Designing a minibinder against a DUF4157 domain-containing protein

The target is a DUF4157 domain-containing protein from Bacteroidota.

Target sequence: MIVIVNKYFMRKGFAGITLWPFVILRNKGLKQDPVFLNHERIHYKQQAELLVIPFYIWYFLEFILKYAFYKDPYLTYRNLSFEREAYSHERDLAYCSKRKLWSFTRFLSRKA

Starting binder sequence: SREFIRRVIEVLKKLIAYFKRMIKEDRRELKRLRRMLKEAQKKPKSKKNKKRIKLLKWRIRVRKAWLAVDKLMHTVSAIMKAILEKILS

Predicted structure:
């Protein structure tokens, strides 16, 4: 995982984005936040197992379908399978070393 | 169900409007950055000015990439909406 700090890459005040094999951070302070980095490391693993482009296609389609259900963009975001996995395990800094392939699929249900 | 499809169409309408706004913002920022680059290129060459020109060229490349993404997402959303509307007809 290659970590890059570049505020000009970000838009809308996003703090970071994972673009396998890179994680791009808005500022250097985020390098010192182990929970934030672990959250993005989980996305790094998700993108790698889905061969990157299929990850983005799945993310987009899941967002549309769940948005049609939740009718709220933030609630939809927090309930995407990828984001539910990441938020559920971001404080477990050892999670990525023990993570099994396809772990995000446990979070596909529509329950909040 | 037909009602769920109508809900998806409403989401796609919101996404189309969103990406249309993003395209406009990307174009405005590119105009601004290109003006700043032209002004920097008129100044005498120095190490400081060369670094500023390099940074401005990088920012233009990044914003062009975002414009391409926003255009793609706008087109994909519009096509998906058109397909779903045909299914309902």
């Amino acid at each position: 995982m290659i970590v890059i700090v570049n505020k000009y890459f970000m838009r809308k005040g996003f703090a970071g984005i994972t673009l396998w094999p890179f994680v791009i951070l808005r500022n250097k302070g985020l390098k010192q936040d182990p929970v934030f980095l672990n959250h993005e490391r989980i996305h790094y693993k998700q993108q790698a197992e889905l061969l990157v482009i299929p990850f983005y296609i799945w993310y987009f389609l899941e967002f549309i379908l769940k948005y049609a259900f939740y009718k709220d963009p933030y609630l939809t975001y927090r309930n995407l399978s990828f984001e539910r996995e990441a938020y559920s395990h971001e404080r477990d800094l050892a999670y990525c070393s023990k993570r099994k392939l396809w772990s995000f699929t446990r979070f596909l249900s529509r329950k909040a | 169900s037909r009602e769920f499809i109508r809900r998806v169409i409403e989401v796609l309408k919101k996404l189309i409007a969103y990406f249309k706004r993003m395209i406009k913002e990307d174009r405005r920022e590119l105009k601004r950055l290109r003006r700043m680059l032209k002004e920097a290129q008129k100044k005498p060459k120095s190490k400081k000015n060369k670094k500023r020109i390099k940074l401005l060229k990088w920012r233009i490349r990044v914003r062009k990439a975002w414009l391409a993404v926003d255009k793609l997402m706008h087109t994909v959303s519009a096509i998906m909406k058109a397909i779903l509307e045909k299914i309902l007809s």

All structures and effects on binding described here are computed predictions, not laboratory measurements.

Trial 1. The binder substitution L15F gives a large predicted gain over the starting design. Leucine, in the binder's first helix, rests against target F60 and I64, and phenylalanine keeps both while also reaching F63. The broader ring probably covers this hydrophobic face of a target helix more fully. This variant becomes the working design.

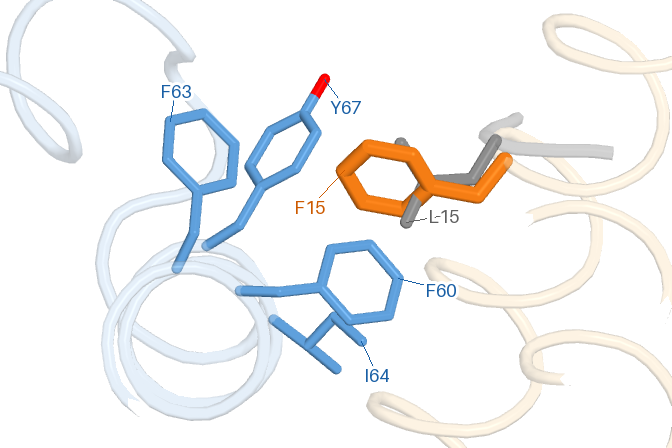
L15F beside target F60, F63, I64 and Y67, with the old side chain gray, the new one orange and target residues blue. Only one of the repeated predictions is pictured each time, with dashes for its possible hydrogen bonds; the description keeps to bonds found in a majority of the models.

Trial 2. F15M/V62I is predicted to bind much more weakly than the working design and is discarded. Beforehand, F15 touches target F60, F63 and I64, while V62, in the binder's second helix, touches target F9. The variant cannot be placed reliably on the target, so its contacts are unknown. Losing the ring at 15 is a plausible cause, but V62I may contribute.

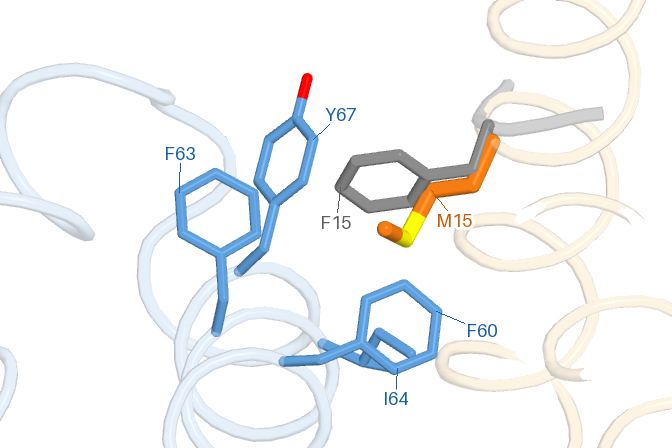
F15M beside target F60, F63, I64 and Y67.

Trial 3. F4G brings a large predicted loss, so F4 stays. Its ring lies against target L65 and A68, and without it no dependable complex emerges. Glycine offers no side chain for packing and tends to destabilize helices, either of which could explain the result.

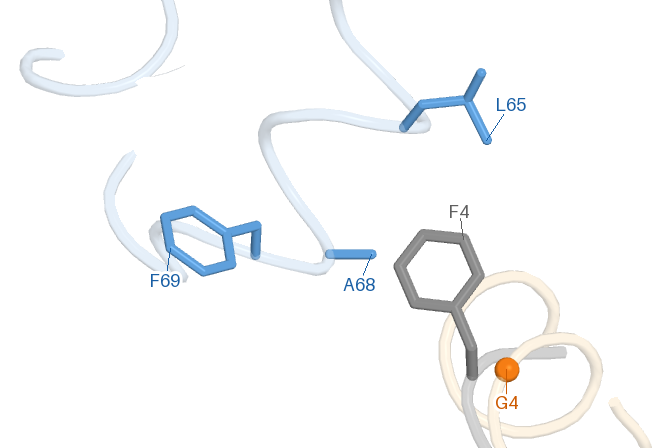
F4G near target L65, A68 and F69.

Trial 4. With R7I/L55F, the predicted loss is large, and neither substitution is kept. In the working design, R7 touches target K71 despite their shared positive charge, and L55 touches target Y8. Removing a like charge might seem helpful, but the variant's placement is uncertain, and contacts cannot say which change does the harm.

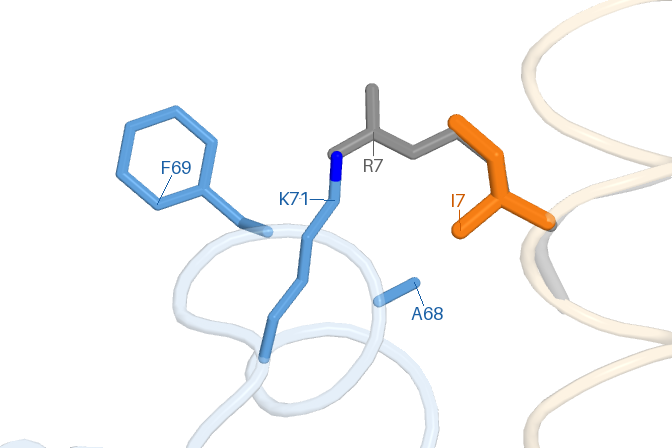
R7I near target A68, F69 and K71.

Trial 5. W58Y/S77T is predicted to bind more tightly, and both substitutions enter the working design. W58 only grazes target N6, Y8 and F9, whereas tyrosine packs against N6 and hydrogen-bonds to it, a natural pairing for a hydroxyl-bearing ring and a polar residue. Threonine, one methyl group larger than serine, firms up a marginal contact with target F60. Either change could account for the gain, which comes even though binder M80 loses its packing against target L61 and I64.

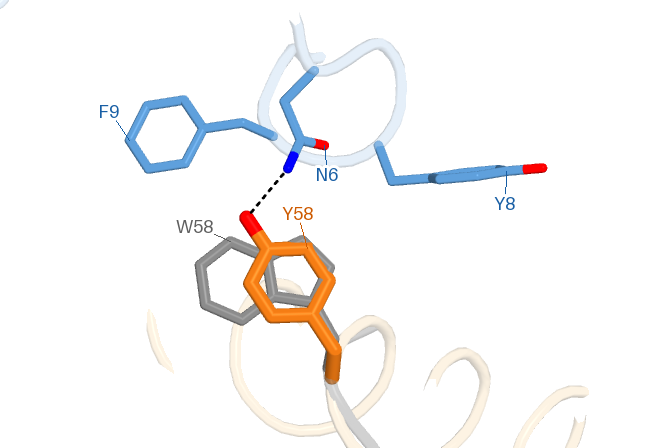
W58Y beside target N6, Y8 and F9.

Trial 6. F4V/R7Q produces a large predicted loss and is dropped. F4 normally meets target L65 and A68, and R7 meets A68 and K71, but the variant has no trustworthy bound arrangement. Valine may be a poor stand-in for the ring, although its effect cannot be separated from that of R7Q.

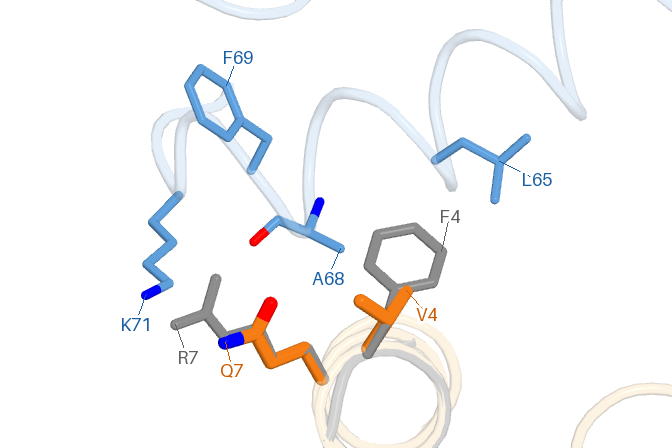
F4V/R7Q near target L65, A68, F69 and K71.

Trial 7. K14Y/W66D/M73V is predicted to bind far more weakly, leaving the working design unchanged. There, K14 brushes target Y67, M73 lies against target F60, and W66 both packs against target R11 and hydrogen-bonds to the backbone of F9. The new contacts cannot be read with confidence. Aspartate could in principle pair with R11, but it lacks tryptophan's broad surface and ring hydrogen-bond donor, making W66D a reasonable suspect among the three.

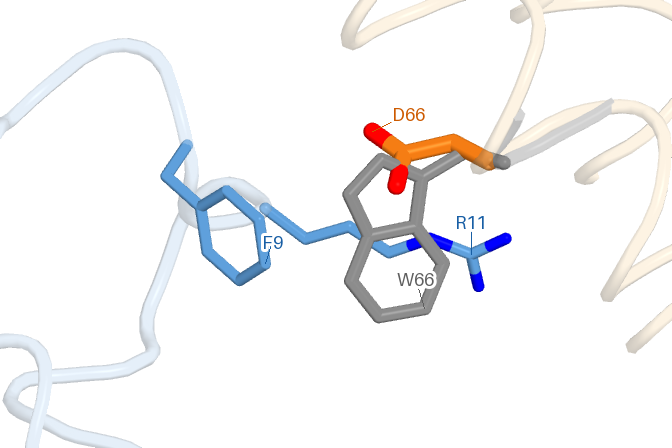
W66D near target F9 and R11, with the variant superimposed on the earlier design's pose.

Trial 8. For R7K/V62M the result is a large predicted loss, and the pair is set aside. Lysine gives up arginine's packing against target A68 and K71 yet keeps a positive charge near K71. Methionine touches target F9, as valine does. Repulsion without compensating packing may be the cost, though a poorer fit at 62 is also possible.

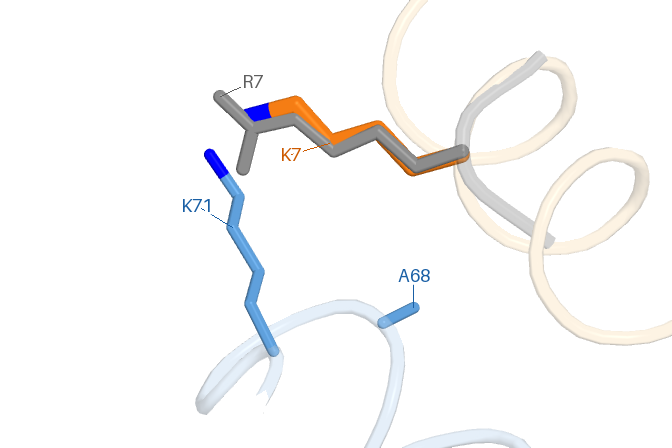
R7K beside target A68 and K71.

Trial 9. F4M/V62F is predicted to bind much more weakly and is not retained. Methionine only skims target L65 and A68, where F4 makes full contact. F62 still meets target F9, but binder Y58 stops packing against target N6. Both patches thus lose contact, and either could be responsible.

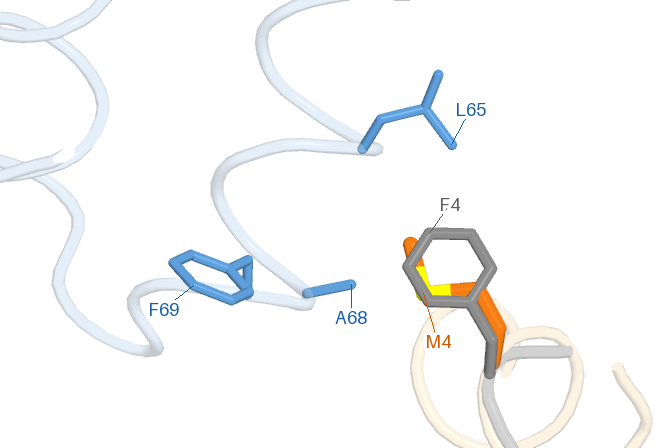
F4M near target L65, A68 and F69.

Trial 10. V62W alone gives a predicted loss, so valine remains. Both side chains touch target F9, and the contacts do not explain the difference. Tryptophan finds no new partner, which suggests that extra bulk has little to offer here.

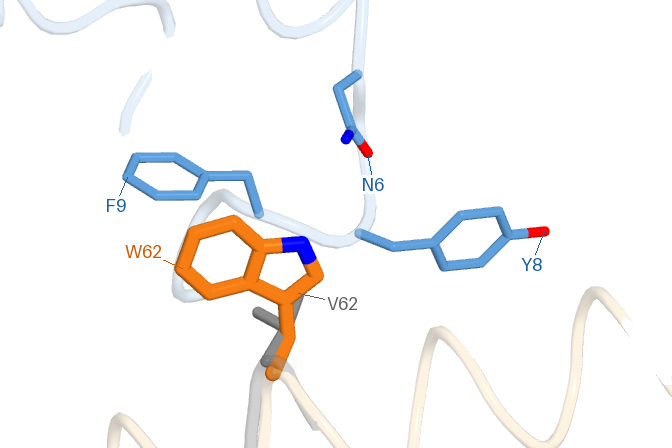
V62W beside target N6, Y8 and F9.

Trial 11. F4Y/V11F leads to a large predicted loss and is discarded. F4 covers target L65 and A68, while V11 sits among target I64, Y67 and A68. A ring at 11 might crowd that site, or the hydroxyl at 4 might suit its nonpolar neighbors poorly. With no reliable placement for the variant, both ideas remain conjecture.

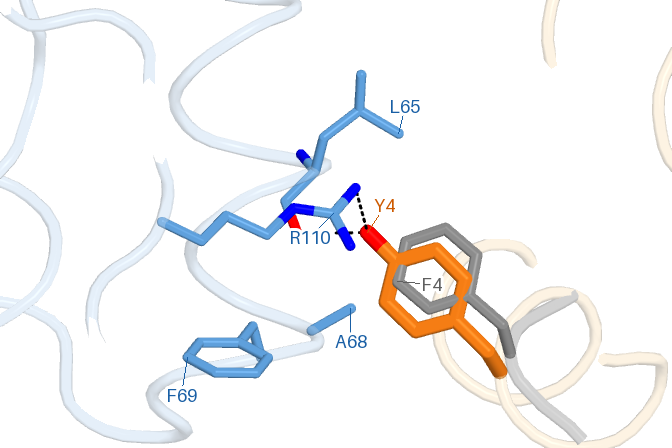
F4Y near target L65, A68, F69 and R110.

Trial 12. With F4W/R7K, the binder is predicted to bind far more weakly, and the working design stands. Tryptophan keeps target L65 but loses A68, so a bigger ring does not ensure wider contact. Lysine again leaves a like charge near target K71 without arginine's packing. Both substitutions give up A68, which may be part of the reason.

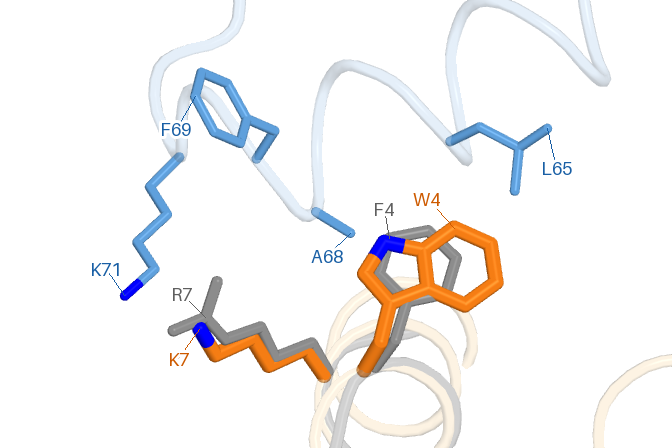
F4W/R7K near target L65, A68, F69 and K71.

Trial 13. M22W/D70W yields a predicted gain and is carried forward. W22 packs against R11 in a target loop, as methionine does, while W70 gives up aspartate's salt bridge and hardly reaches R11. Binder E25 now forms a salt bridge to R11 instead. Binder W66 also shifts its packing from R11 to target F9, and T77 loses its packing against target F60. Aromatic rings pair well with arginine's flat charged group, and the replacement bridge may offset the lost one, but neither substitution can be credited alone.

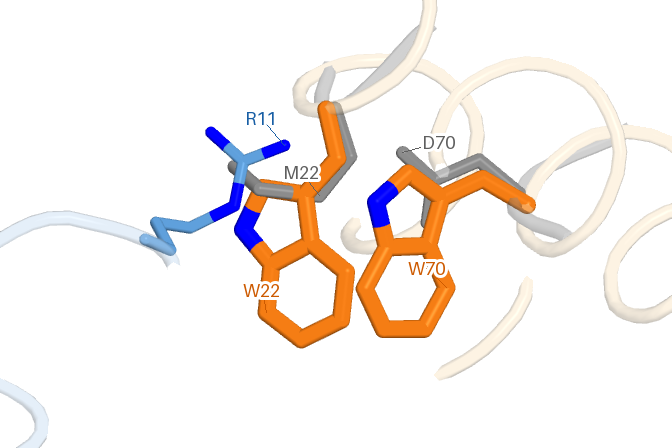
M22W/D70W around target R11.

Trial 14. F15L/Y18F/M80Q shows a large predicted loss and is not adopted. In the working design, F15 spans target F60, F63 and I64, Y18 has no consistent partner, and M80 just brushes target L61 and I64. The variant's bound position is unresolved. Reversing the substitution from trial 1 is the likeliest cause, although the other two may add to it.

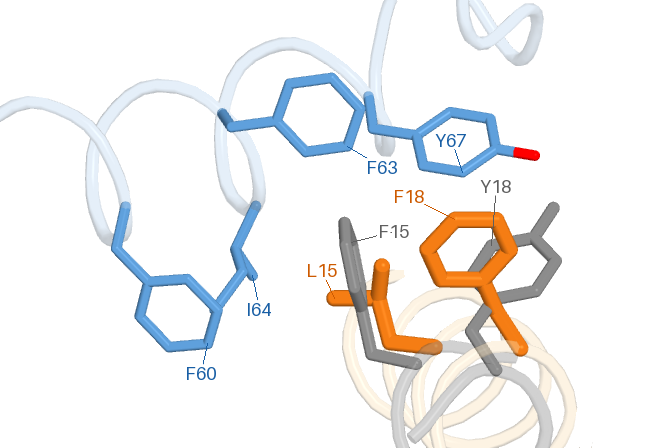
F15L/Y18F near target F60, F63, I64 and Y67.

Trial 15. V8I/Y18F/R28A is predicted to bind more tightly and becomes the working design. V8 lightly touches target I64, L65 and A68, and the longer isoleucine settles against L65. Positions 18 and 28 make no lasting target contact before or after. Meanwhile, binder W22 gains a backbone hydrogen bond to target R11 and packing against target F14. Better hydrophobic filling at 8 is the most direct explanation, but indirect effects of the other substitutions are possible.

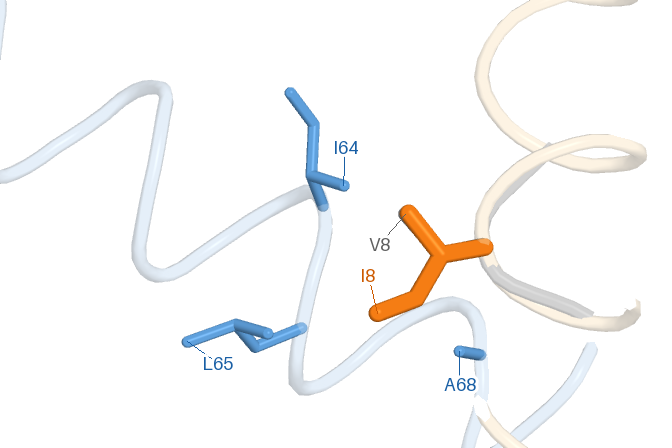
V8I beside target I64, L65 and A68.

Trial 16. E25K/L55G/Y58E causes a large predicted loss and is dropped. Reversing the charge at 25 removes the salt bridge to target R11, and glycine at 55 nearly abandons target Y8. E58 keeps a hydrogen bond to target N6 but lacks tyrosine's packing. Binder W22 also loses its hydrogen bond to R11 and its contact with target F14, so the cost may be spread over several sites.

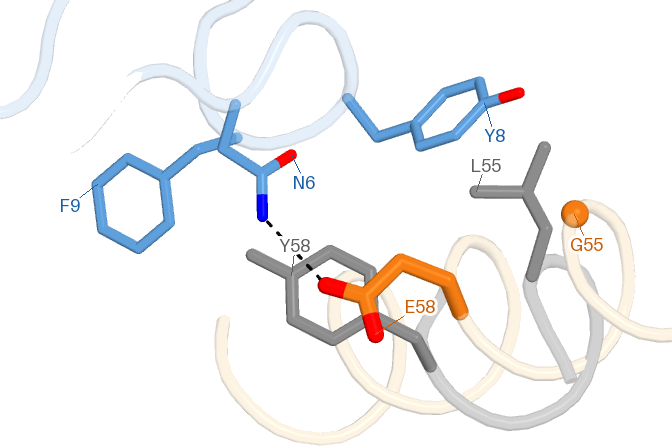
L55G/Y58E beside target N6, Y8 and F9.

Trial 17. W22D/Y58H is predicted to bind much more weakly, and neither substitution is kept. D22 forms a salt bridge to target R11, replacing tryptophan's backbone hydrogen bond and its packing against target R11 and F14. Binder E25 loses its own bridge, while binder W66 and W70 now lean on R11. H58 hydrogen-bonds to target N6 without tyrosine's packing. The new contacts apparently do not make up for those lost at the two sites.

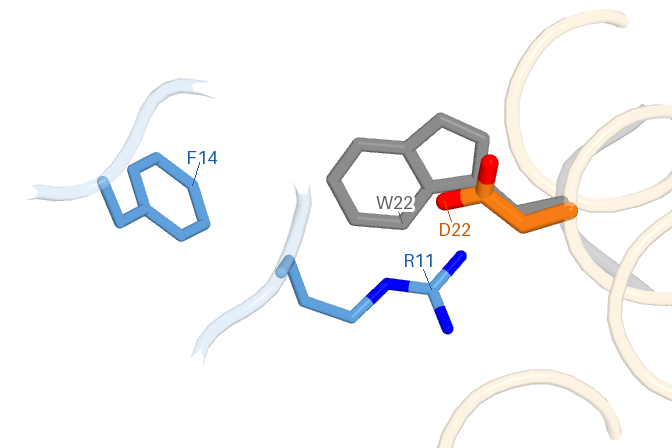
W22D beside target R11 and F14.

The best design overall comes from trial 15. It carries V8I/L15F/Y18F/M22W/R28A/W58Y/D70W/S77T, has a confidently modelled interface, and shows a large predicted gain over the start.

Final binder sequence: SREFIRRIIEVLKKFIAFFKRWIKEDRAELKRLRRMLKEAQKKPKSKKNKKRIKLLKYRIRVRKAWLAVWKLMHTVTAIMKAILEKILS

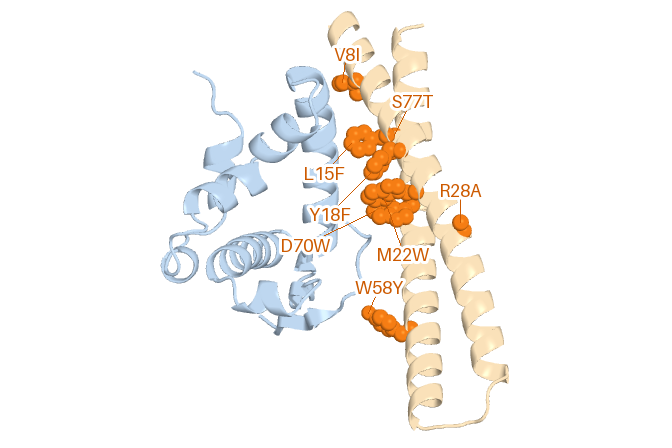
The final complex, with the target pale blue, the binder pale orange and side chains that differ from the start as orange spheres.

The predictions favor a binder that covers the target's helical patch of F60, F63, I64, L65, Y67 and A68 with hydrophobic side chains. Phenylalanines at binder positions 4 and 15 have the clearest support, each from a single substitution. Binder I8, V11, L12, F19 and M73 fill out this surface, with K14 resting against target Y67.

Around the target's R11 loop, the favored design combines rings with acids. Binder W22 and W66 supply packing and hydrogen bonds involving the backbone, while E25 and D26 form salt bridges to R11. Toward the target's N terminus, binder Y58 both packs against and hydrogen-bonds to N6, L55 and R59 cover target Y8, and a compact V62 meets target F9.

The predictions argue against glycine at 4 and tryptophan at 62. Less directly, because the substitutions come in combinations, they also disfavor other replacements of F4 or V62, replacing R7 despite its nearby like charge, and trading the large rings at 22, 58 and 66 for smaller polar side chains, even where a hydrogen bond or salt bridge results.